The binder covers a patch of a ribonuclease P protein component from a Rhodobiaceae bacterium, where helices rich in lysine and arginine meet loops and the face of a sheet. The binder itself is a small helical protein of 66 residues.

The target's sequence: MTTKQKEQKKTSKQQKIDKITKRSDYLRASKSKYSRSNSFIIQFYNRDDDLGPRYGVTATKKIGNAIKRNKAKRRIRNLVKDLLPKYGKNGYDYVFIAKENLINEDWEVLREESTSVLKDLKYE

The starting binder: MTAQEALLKLIELIEQGDKEELKKYFAIYMEMEIESSEQYEDMMGLFKLMKKNGFGQIAEDYLKNN

Every structure and binding effect here comes from computation, and none has been measured. Each mutant swaps binder residues in the baseline, the best design so far, and is compared with it.

What do E31D, E33I and Y40R do together? Glu31, in helix 2, forms a salt bridge with target Lys22; Glu33, in the following loop, meets target Thr21 and Arg23; and Tyr40, in helix 3, rests on target Tyr26 and Thr58. The result is a large predicted loss, with no reliable placement of the binder. An arginine may be unwelcome on so positive a surface, though any of the swaps could be responsible.

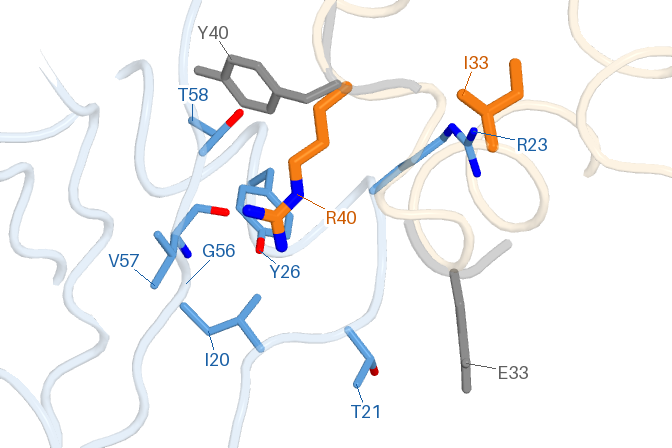
Y40R and E33I on the baseline's pose near target Thr21, Arg23, Tyr26 and Thr58, with old side chains gray, new ones orange and target residues blue. Each close-up shows one of several predicted models, with close polar atoms joined by dashes; a bond that most other predictions lack is treated as absent in the text.

How about Y29F, E31N and E33N? Tyr29, in helix 2, leans on target Arg23 and hydrogen-bonds to it, while the glutamates sit at target Lys22 and Thr21. This brings a predicted gain, and all three swaps enter the baseline. Phe29 keeps the contact with Arg23 without the bond, Asn31 hydrogen-bonds to Lys22, and Asn33 adds a bond to Thr21. Binder Met43 and Met44 also gain contacts on the target helix, while Tyr62 and Asn66 lose theirs. Short amides may suit this edge, but no swap is isolated.

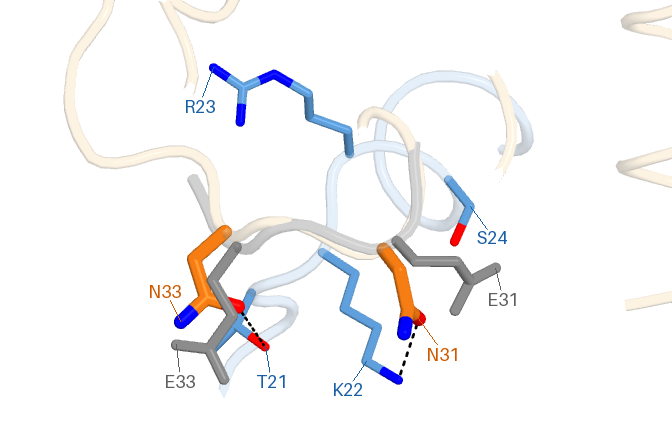
E33N and E31N beside target Thr21, Lys22, Arg23 and Ser24.

What follows from M32Q, I34M and E38L? The loop residues Met32 and Ile34 bond backbone to backbone with target Arg23 and Thr21, respectively, and Ile34's side chain lies against Arg23 and target Tyr26. Glu38, in helix 3, now has no lasting contact. The predicted loss is large, and the pose becomes uncertain. Backbone bonds depend on loop shape, which the new side chains may disturb.

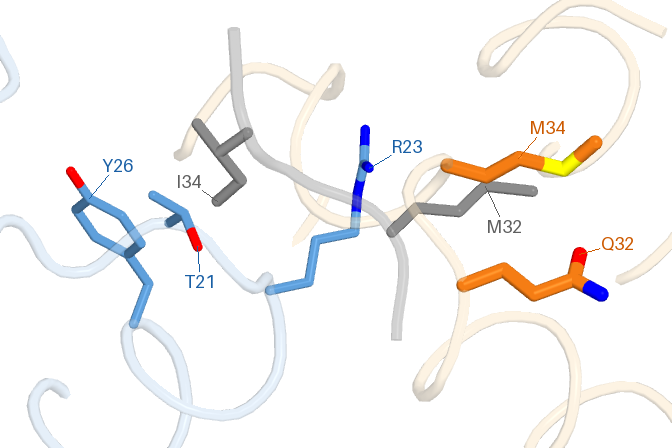
I34M and M32Q on the baseline's pose, with target Thr21, Arg23 and Tyr26.

And if I34M is paired with N33W? Asn33 hydrogen-bonds to target Thr21 and, through the backbone, to target Arg23, next to Ile34's contact with target Tyr26. A large predicted loss results, with no dependable complex. Tryptophan may crowd the loop, or flexible methionine may fill the space less well than branched isoleucine.

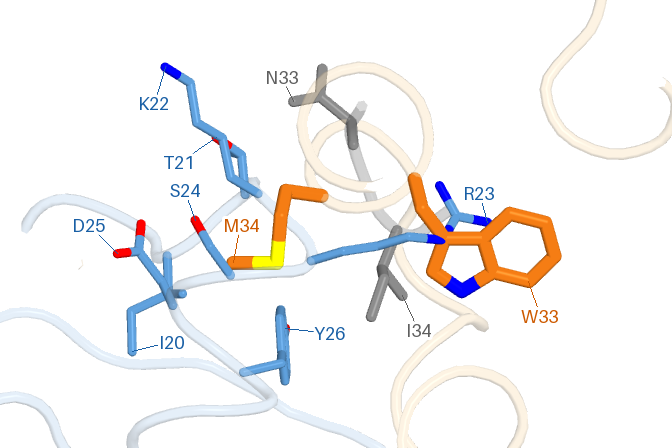
N33W and I34M on the baseline's pose, along target Ile20 to Tyr26.

Where do N33L and E38T lead? They replace the amide bonded to target Thr21 and a glutamate without a steady partner. They lead to a large predicted loss and an unresolved pose. Leucine is close to asparagine in size but cannot make its side-chain bond, which is one possible cause.

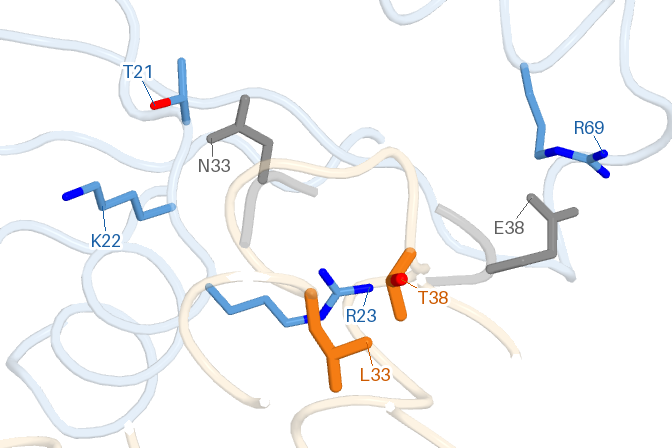
N33L and E38T on the baseline's pose, with target Thr21, Arg23 and Arg69.

What does E38Y do alone? Glu38 paired with target Arg69 in the starting design but holds nothing steadily in the baseline. The predicted loss is large, and the binder finds no clear position. Direct contacts do not explain this. Every replacement tried here removes a negative charge, so longer-range attraction to the target may matter, which could also account for the mutants carrying E38L and E38T.

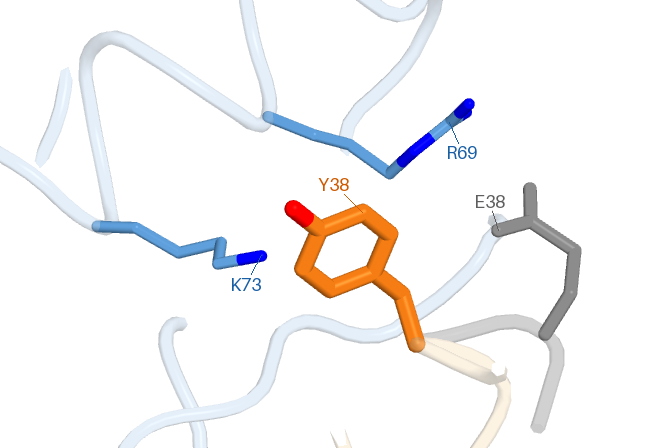
E38Y on the baseline's pose, near target Arg69 and Lys73.

How does N31Y compare? Asn31 lies against target Lys22 and hydrogen-bonds to it. This single swap gives a large predicted loss. Tyrosine still touches Lys22 but makes no bond, and farther away binder Phe47 and Leu63 lose contacts with target Lys31 and Arg28. The ring probably fits poorly where a smaller polar group can engage the lysine.

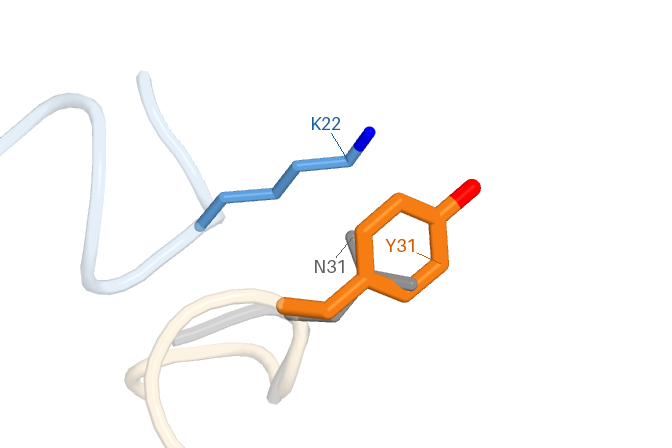
N31Y beside target Lys22.

What comes of F47Y? Phe47, in helix 3, sits against target Leu27 and Lys31. Here we get a predicted gain, and Tyr47 joins the baseline. The ring stays on Leu27 while the residue now hydrogen-bonds to Lys31. Tyrosine seems to suit a spot where a hydrophobic side chain borders a charged one, since it has something to offer each.

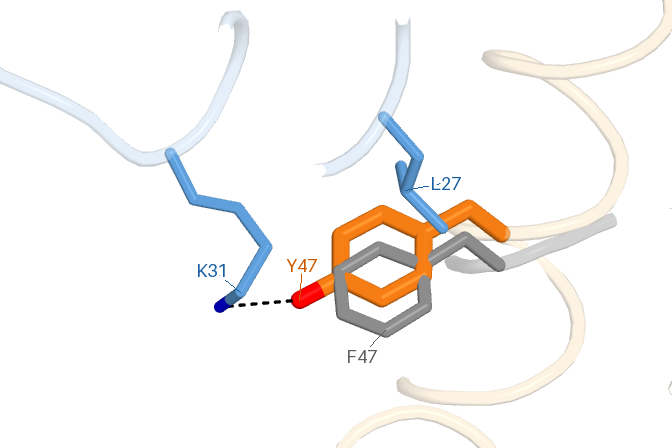
F47Y with target Leu27 and Lys31.

What about F26L with M30W, both in helix 2? Phe26 only grazes target Leu27, whereas Met30 nestles among target Arg23, Ser24 and Leu27 and shares a backbone bond with Ser24. The pair produces a large predicted loss, leaving no trustworthy pose. A rigid tryptophan may not fit where methionine bends into place, though losing Phe26 could also unsettle the binder's fold.

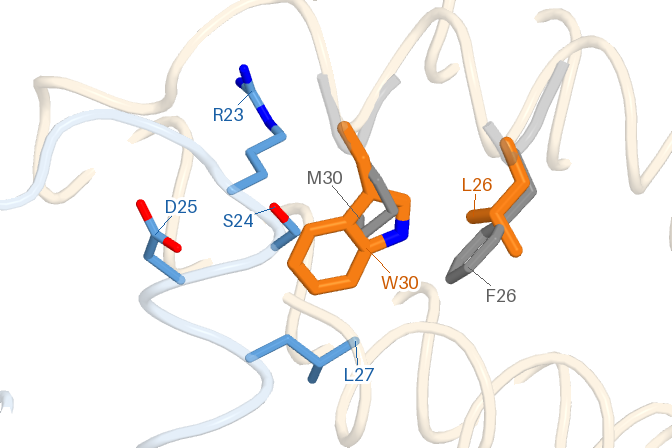
M30W and F26L on the baseline's pose, with target Arg23, Ser24 and Leu27.

What is the effect of S36E, Q39E and E41N? Ser36, in the loop, brushes target Lys73; in helix 3, Gln39 brushes target Arg23 and Glu41 rests on target Lys61. The effect is a large predicted loss. Glu36 and Glu39 form salt bridges with target Lys19 and Arg69, but the binder shifts, and Asn41 makes only glancing contacts. Binder Met30 and Met32 lose their backbone-to-backbone bonds, and Asn31 its bond to target Lys22. The new charge pairs apparently cannot make up for that.

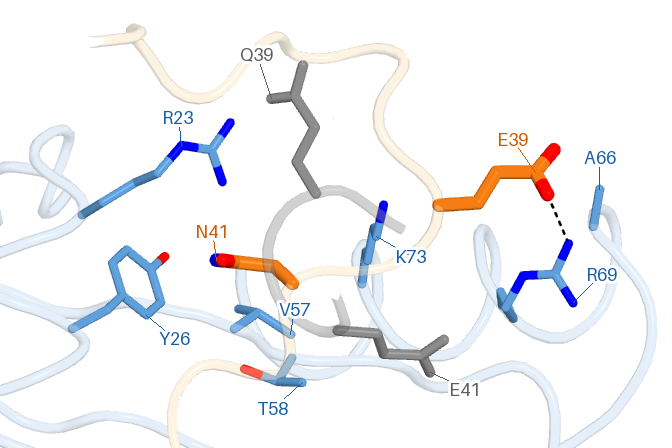
E41N and Q39E among target Arg23, Tyr26, Thr58, Arg69 and Lys73.

How do M32L, N33K and E60I fare? Met32 and Asn33 bond to the target at Arg23 and Thr21, and Glu60, in helix 4, has a salt bridge with target Lys31. They come out as a predicted loss. Leu32 preserves its backbone bond, but Lys33 merely touches Thr21, and Ile60 scarcely reaches Lys31. Lost polar contacts and a more positive binder are plausible causes.

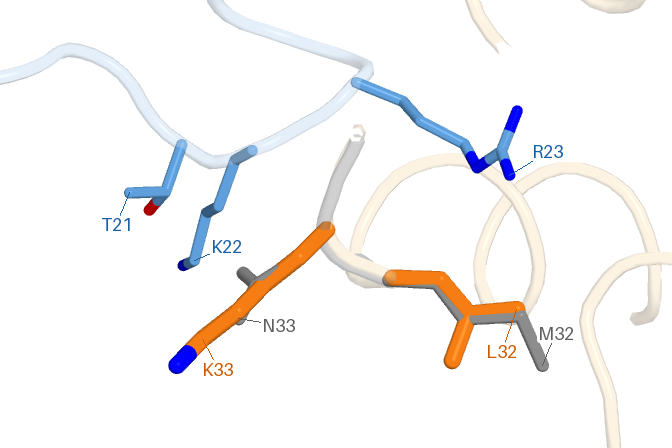
N33K and M32L next to target Thr21, Lys22 and Arg23.

What happens with Y40L and E60D? Tyr40 covers target Tyr26 and Thr58, and Glu60 pairs with target Lys31. A predicted loss follows. Both new residues keep those partners, yet binder Asn33 and Ser37 lose hydrogen bonds to target Thr21 and Thr58. Smaller side chains may reach the same neighbors while seating the binder less well.

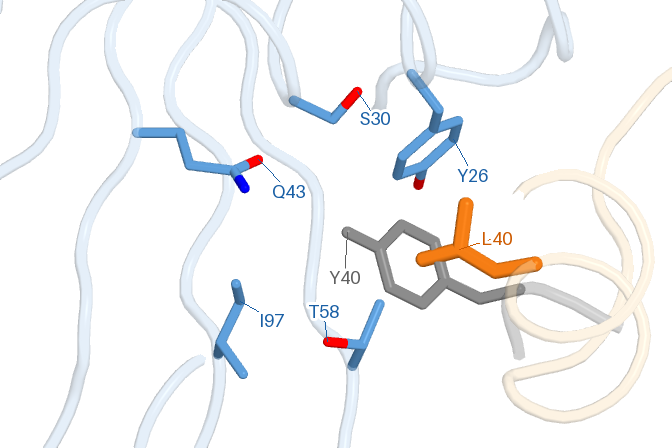
Y40L among target Tyr26, Ser30, Gln43, Thr58 and Ile97.

And F29D with I34Q? Both old residues lie against target Arg23, and Ile34 also meets target Tyr26. The predicted loss is large, with no convincing arrangement of the two proteins. Aspartate might seem a natural partner for arginine, but both swaps remove nonpolar surface that probably cradles its long side chain.

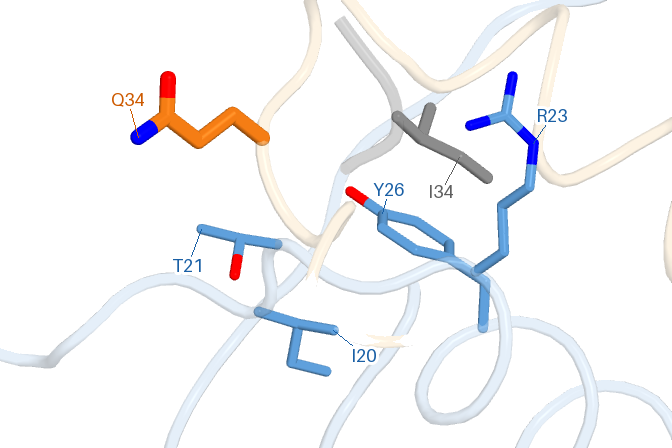
I34Q on the baseline's pose, with target Ile20, Thr21, Arg23 and Tyr26.

What do Y40T, E41L and Y62F bring? Tyr40 sits on target Tyr26 and Thr58, Glu41 on target Lys61, and Tyr62, in helix 4, skims target Ser24 and Arg28. They bring a large predicted loss. The binder moves, Thr40 meets target Ala59 instead, and Leu41 and Phe62 make little contact. The backbone pairing of binder Met30 and Met32 breaks again. Threonine may be too small to hold the tyrosine's place, although the other swaps could contribute.

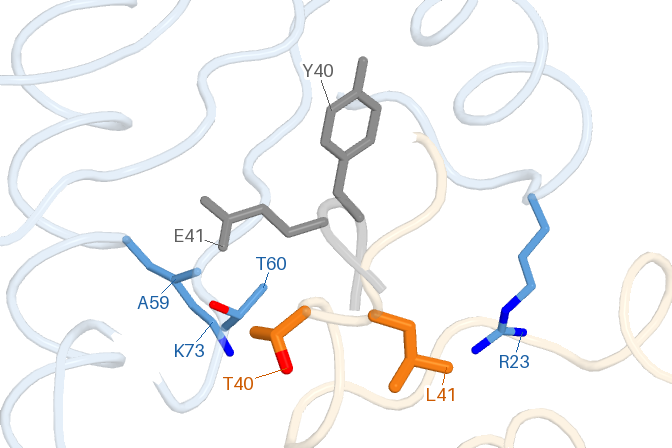
Y40T and E41L with target Arg23, Ala59, Thr60 and Lys73, the old binder laid onto the new pose.

What does F29N do by itself? Phe29 presses its ring against target Arg23. The swap causes a large predicted loss, and no pose can be trusted. Tyrosine and phenylalanine both support a complex here, unlike asparagine or the mutant with aspartate, which suggests that the arginine needs a broad aromatic face beside it.

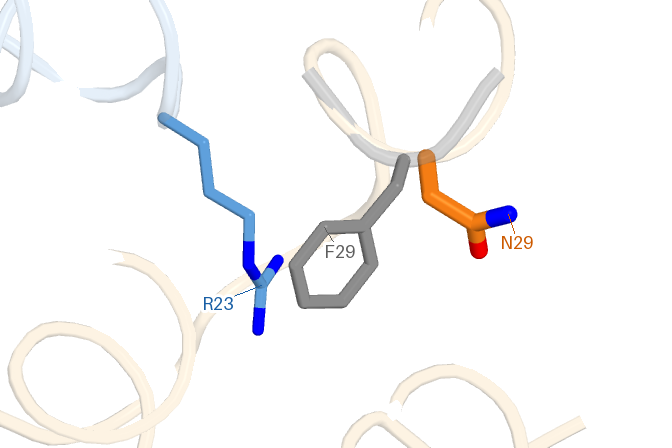
F29N on the baseline's pose, beside target Arg23.

How do F29Y and S37D play out? Phe29 flanks target Arg23, and Ser37, in helix 3, hydrogen-bonds to target Thr58 and the backbone of target Ala59. The outcome is a predicted gain, so both are carried forward. Tyr29, the starting residue restored, keeps the ring contact. Asp37 retains serine's bonds and adds salt bridges with target Arg69 and Lys73, while binder Gln39 gains a bond to Arg23. Aspartate looks the likelier contributor, adding charge without giving up bonds, but it is not tested alone.

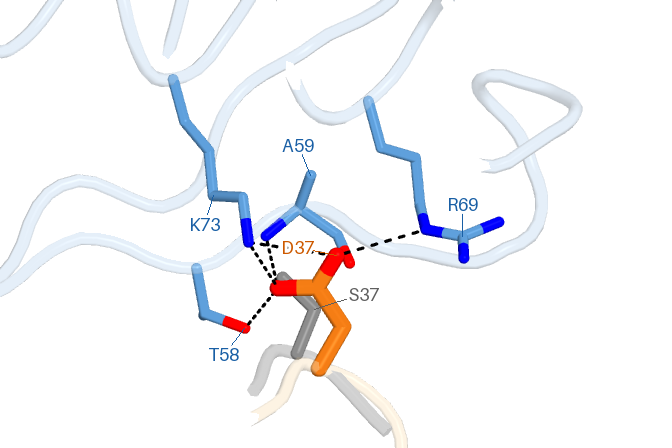
S37D with target Thr58, Ala59, Arg69 and Lys73.

What should we expect from Y29E, E41D and L63K? Tyr29 lies on target Arg23, Glu41 now just skirts target Thr60, and Leu63, in helix 4, fits among target Ser24, Leu27, Arg28 and Lys31. The answer is a large predicted loss, without a credible pose. The ring at 29 is gone again, and a lysine at 63 would probably be repelled by its positive neighbors.

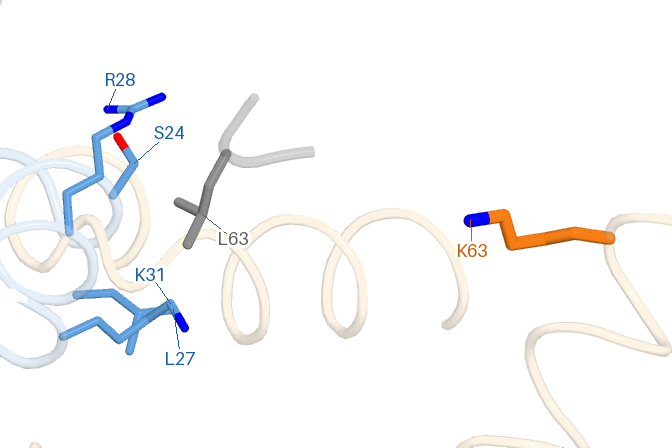
L63K on the baseline's pose, among target Ser24, Leu27, Arg28 and Lys31.

How does the binder respond to F26P and M32T? Phe26 has only faint contact with target Leu27, and Met32 pairs its backbone with target Arg23. It suffers a large predicted loss, and its position is left in doubt. Proline lacks the backbone hydrogen that a helix uses, so helix 2 may be distorted, and threonine could alter the loop.

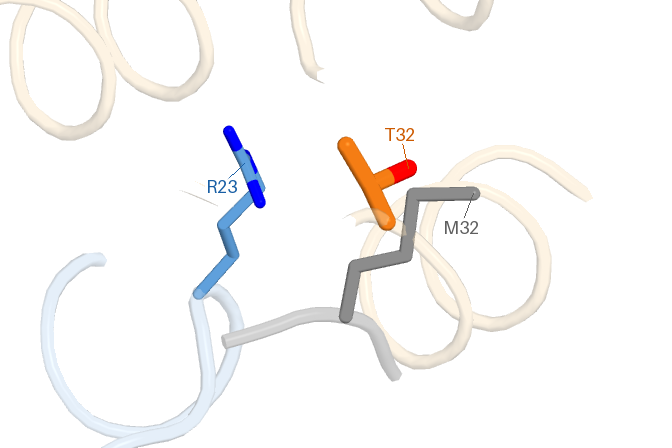
M32T on the baseline's pose, near target Arg23.

What about M32D with E60R? Met32 makes that backbone bond to target Arg23, and Glu60 bridges to target Lys31. This is a large predicted loss, with no well-defined complex. Arginine would turn attraction to the lysine into repulsion, while aspartate may remove hydrophobic support from the loop.

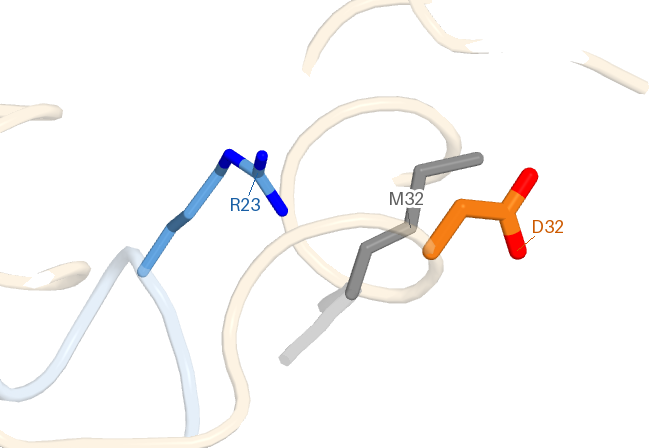
M32D on the baseline's pose, next to target Arg23.

The best design overall is therefore the mutant made with F29Y and S37D. It differs from the start by E31N, E33N, S37D and F47Y, amounting to a large predicted gain, and its interface is modelled with confidence.

Its sequence: MTAQEALLKLIELIEQGDKEELKKYFAIYMNMNIESDEQYEDMMGLYKLMKKNGFGQIAEDYLKNN

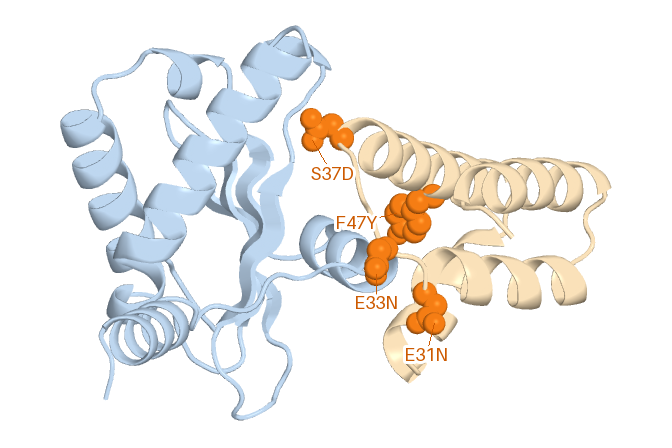
The whole final complex, with the target pale blue, the binder pale orange and side chains that differ from the start as orange spheres.

The predictions favor a binder whose residues 30, 32 and 34 pair backbone to backbone with the target between Thr21 and Ser24. Around target Arg23, they favor an aromatic ring at binder position 29 and the hydrophobic Met30, Ile34 and Met43. Asparagines at binder positions 31 and 33 supply hydrogen bonds to target Lys22 and Thr21. Binder Tyr40 covers target Tyr26 and Thr58, while Met44, Tyr47 and Leu63 gather around target Leu27, with Tyr47 also bonding to target Lys31.

Negative charge is favored at particular places on the binder: Asp37 facing target Arg69 and Lys73, Glu38 nearby, and Glu60 facing target Lys31. The predictions discourage small polar residues at 29, a bulky ring at 31, and salt bridges gained at the cost of the backbone pairing. Less certainly, because the swaps come in groups, they also discourage added positive charge, bulk at 30 or 33, a smaller residue at 40, and replacing Met32 or Ile34.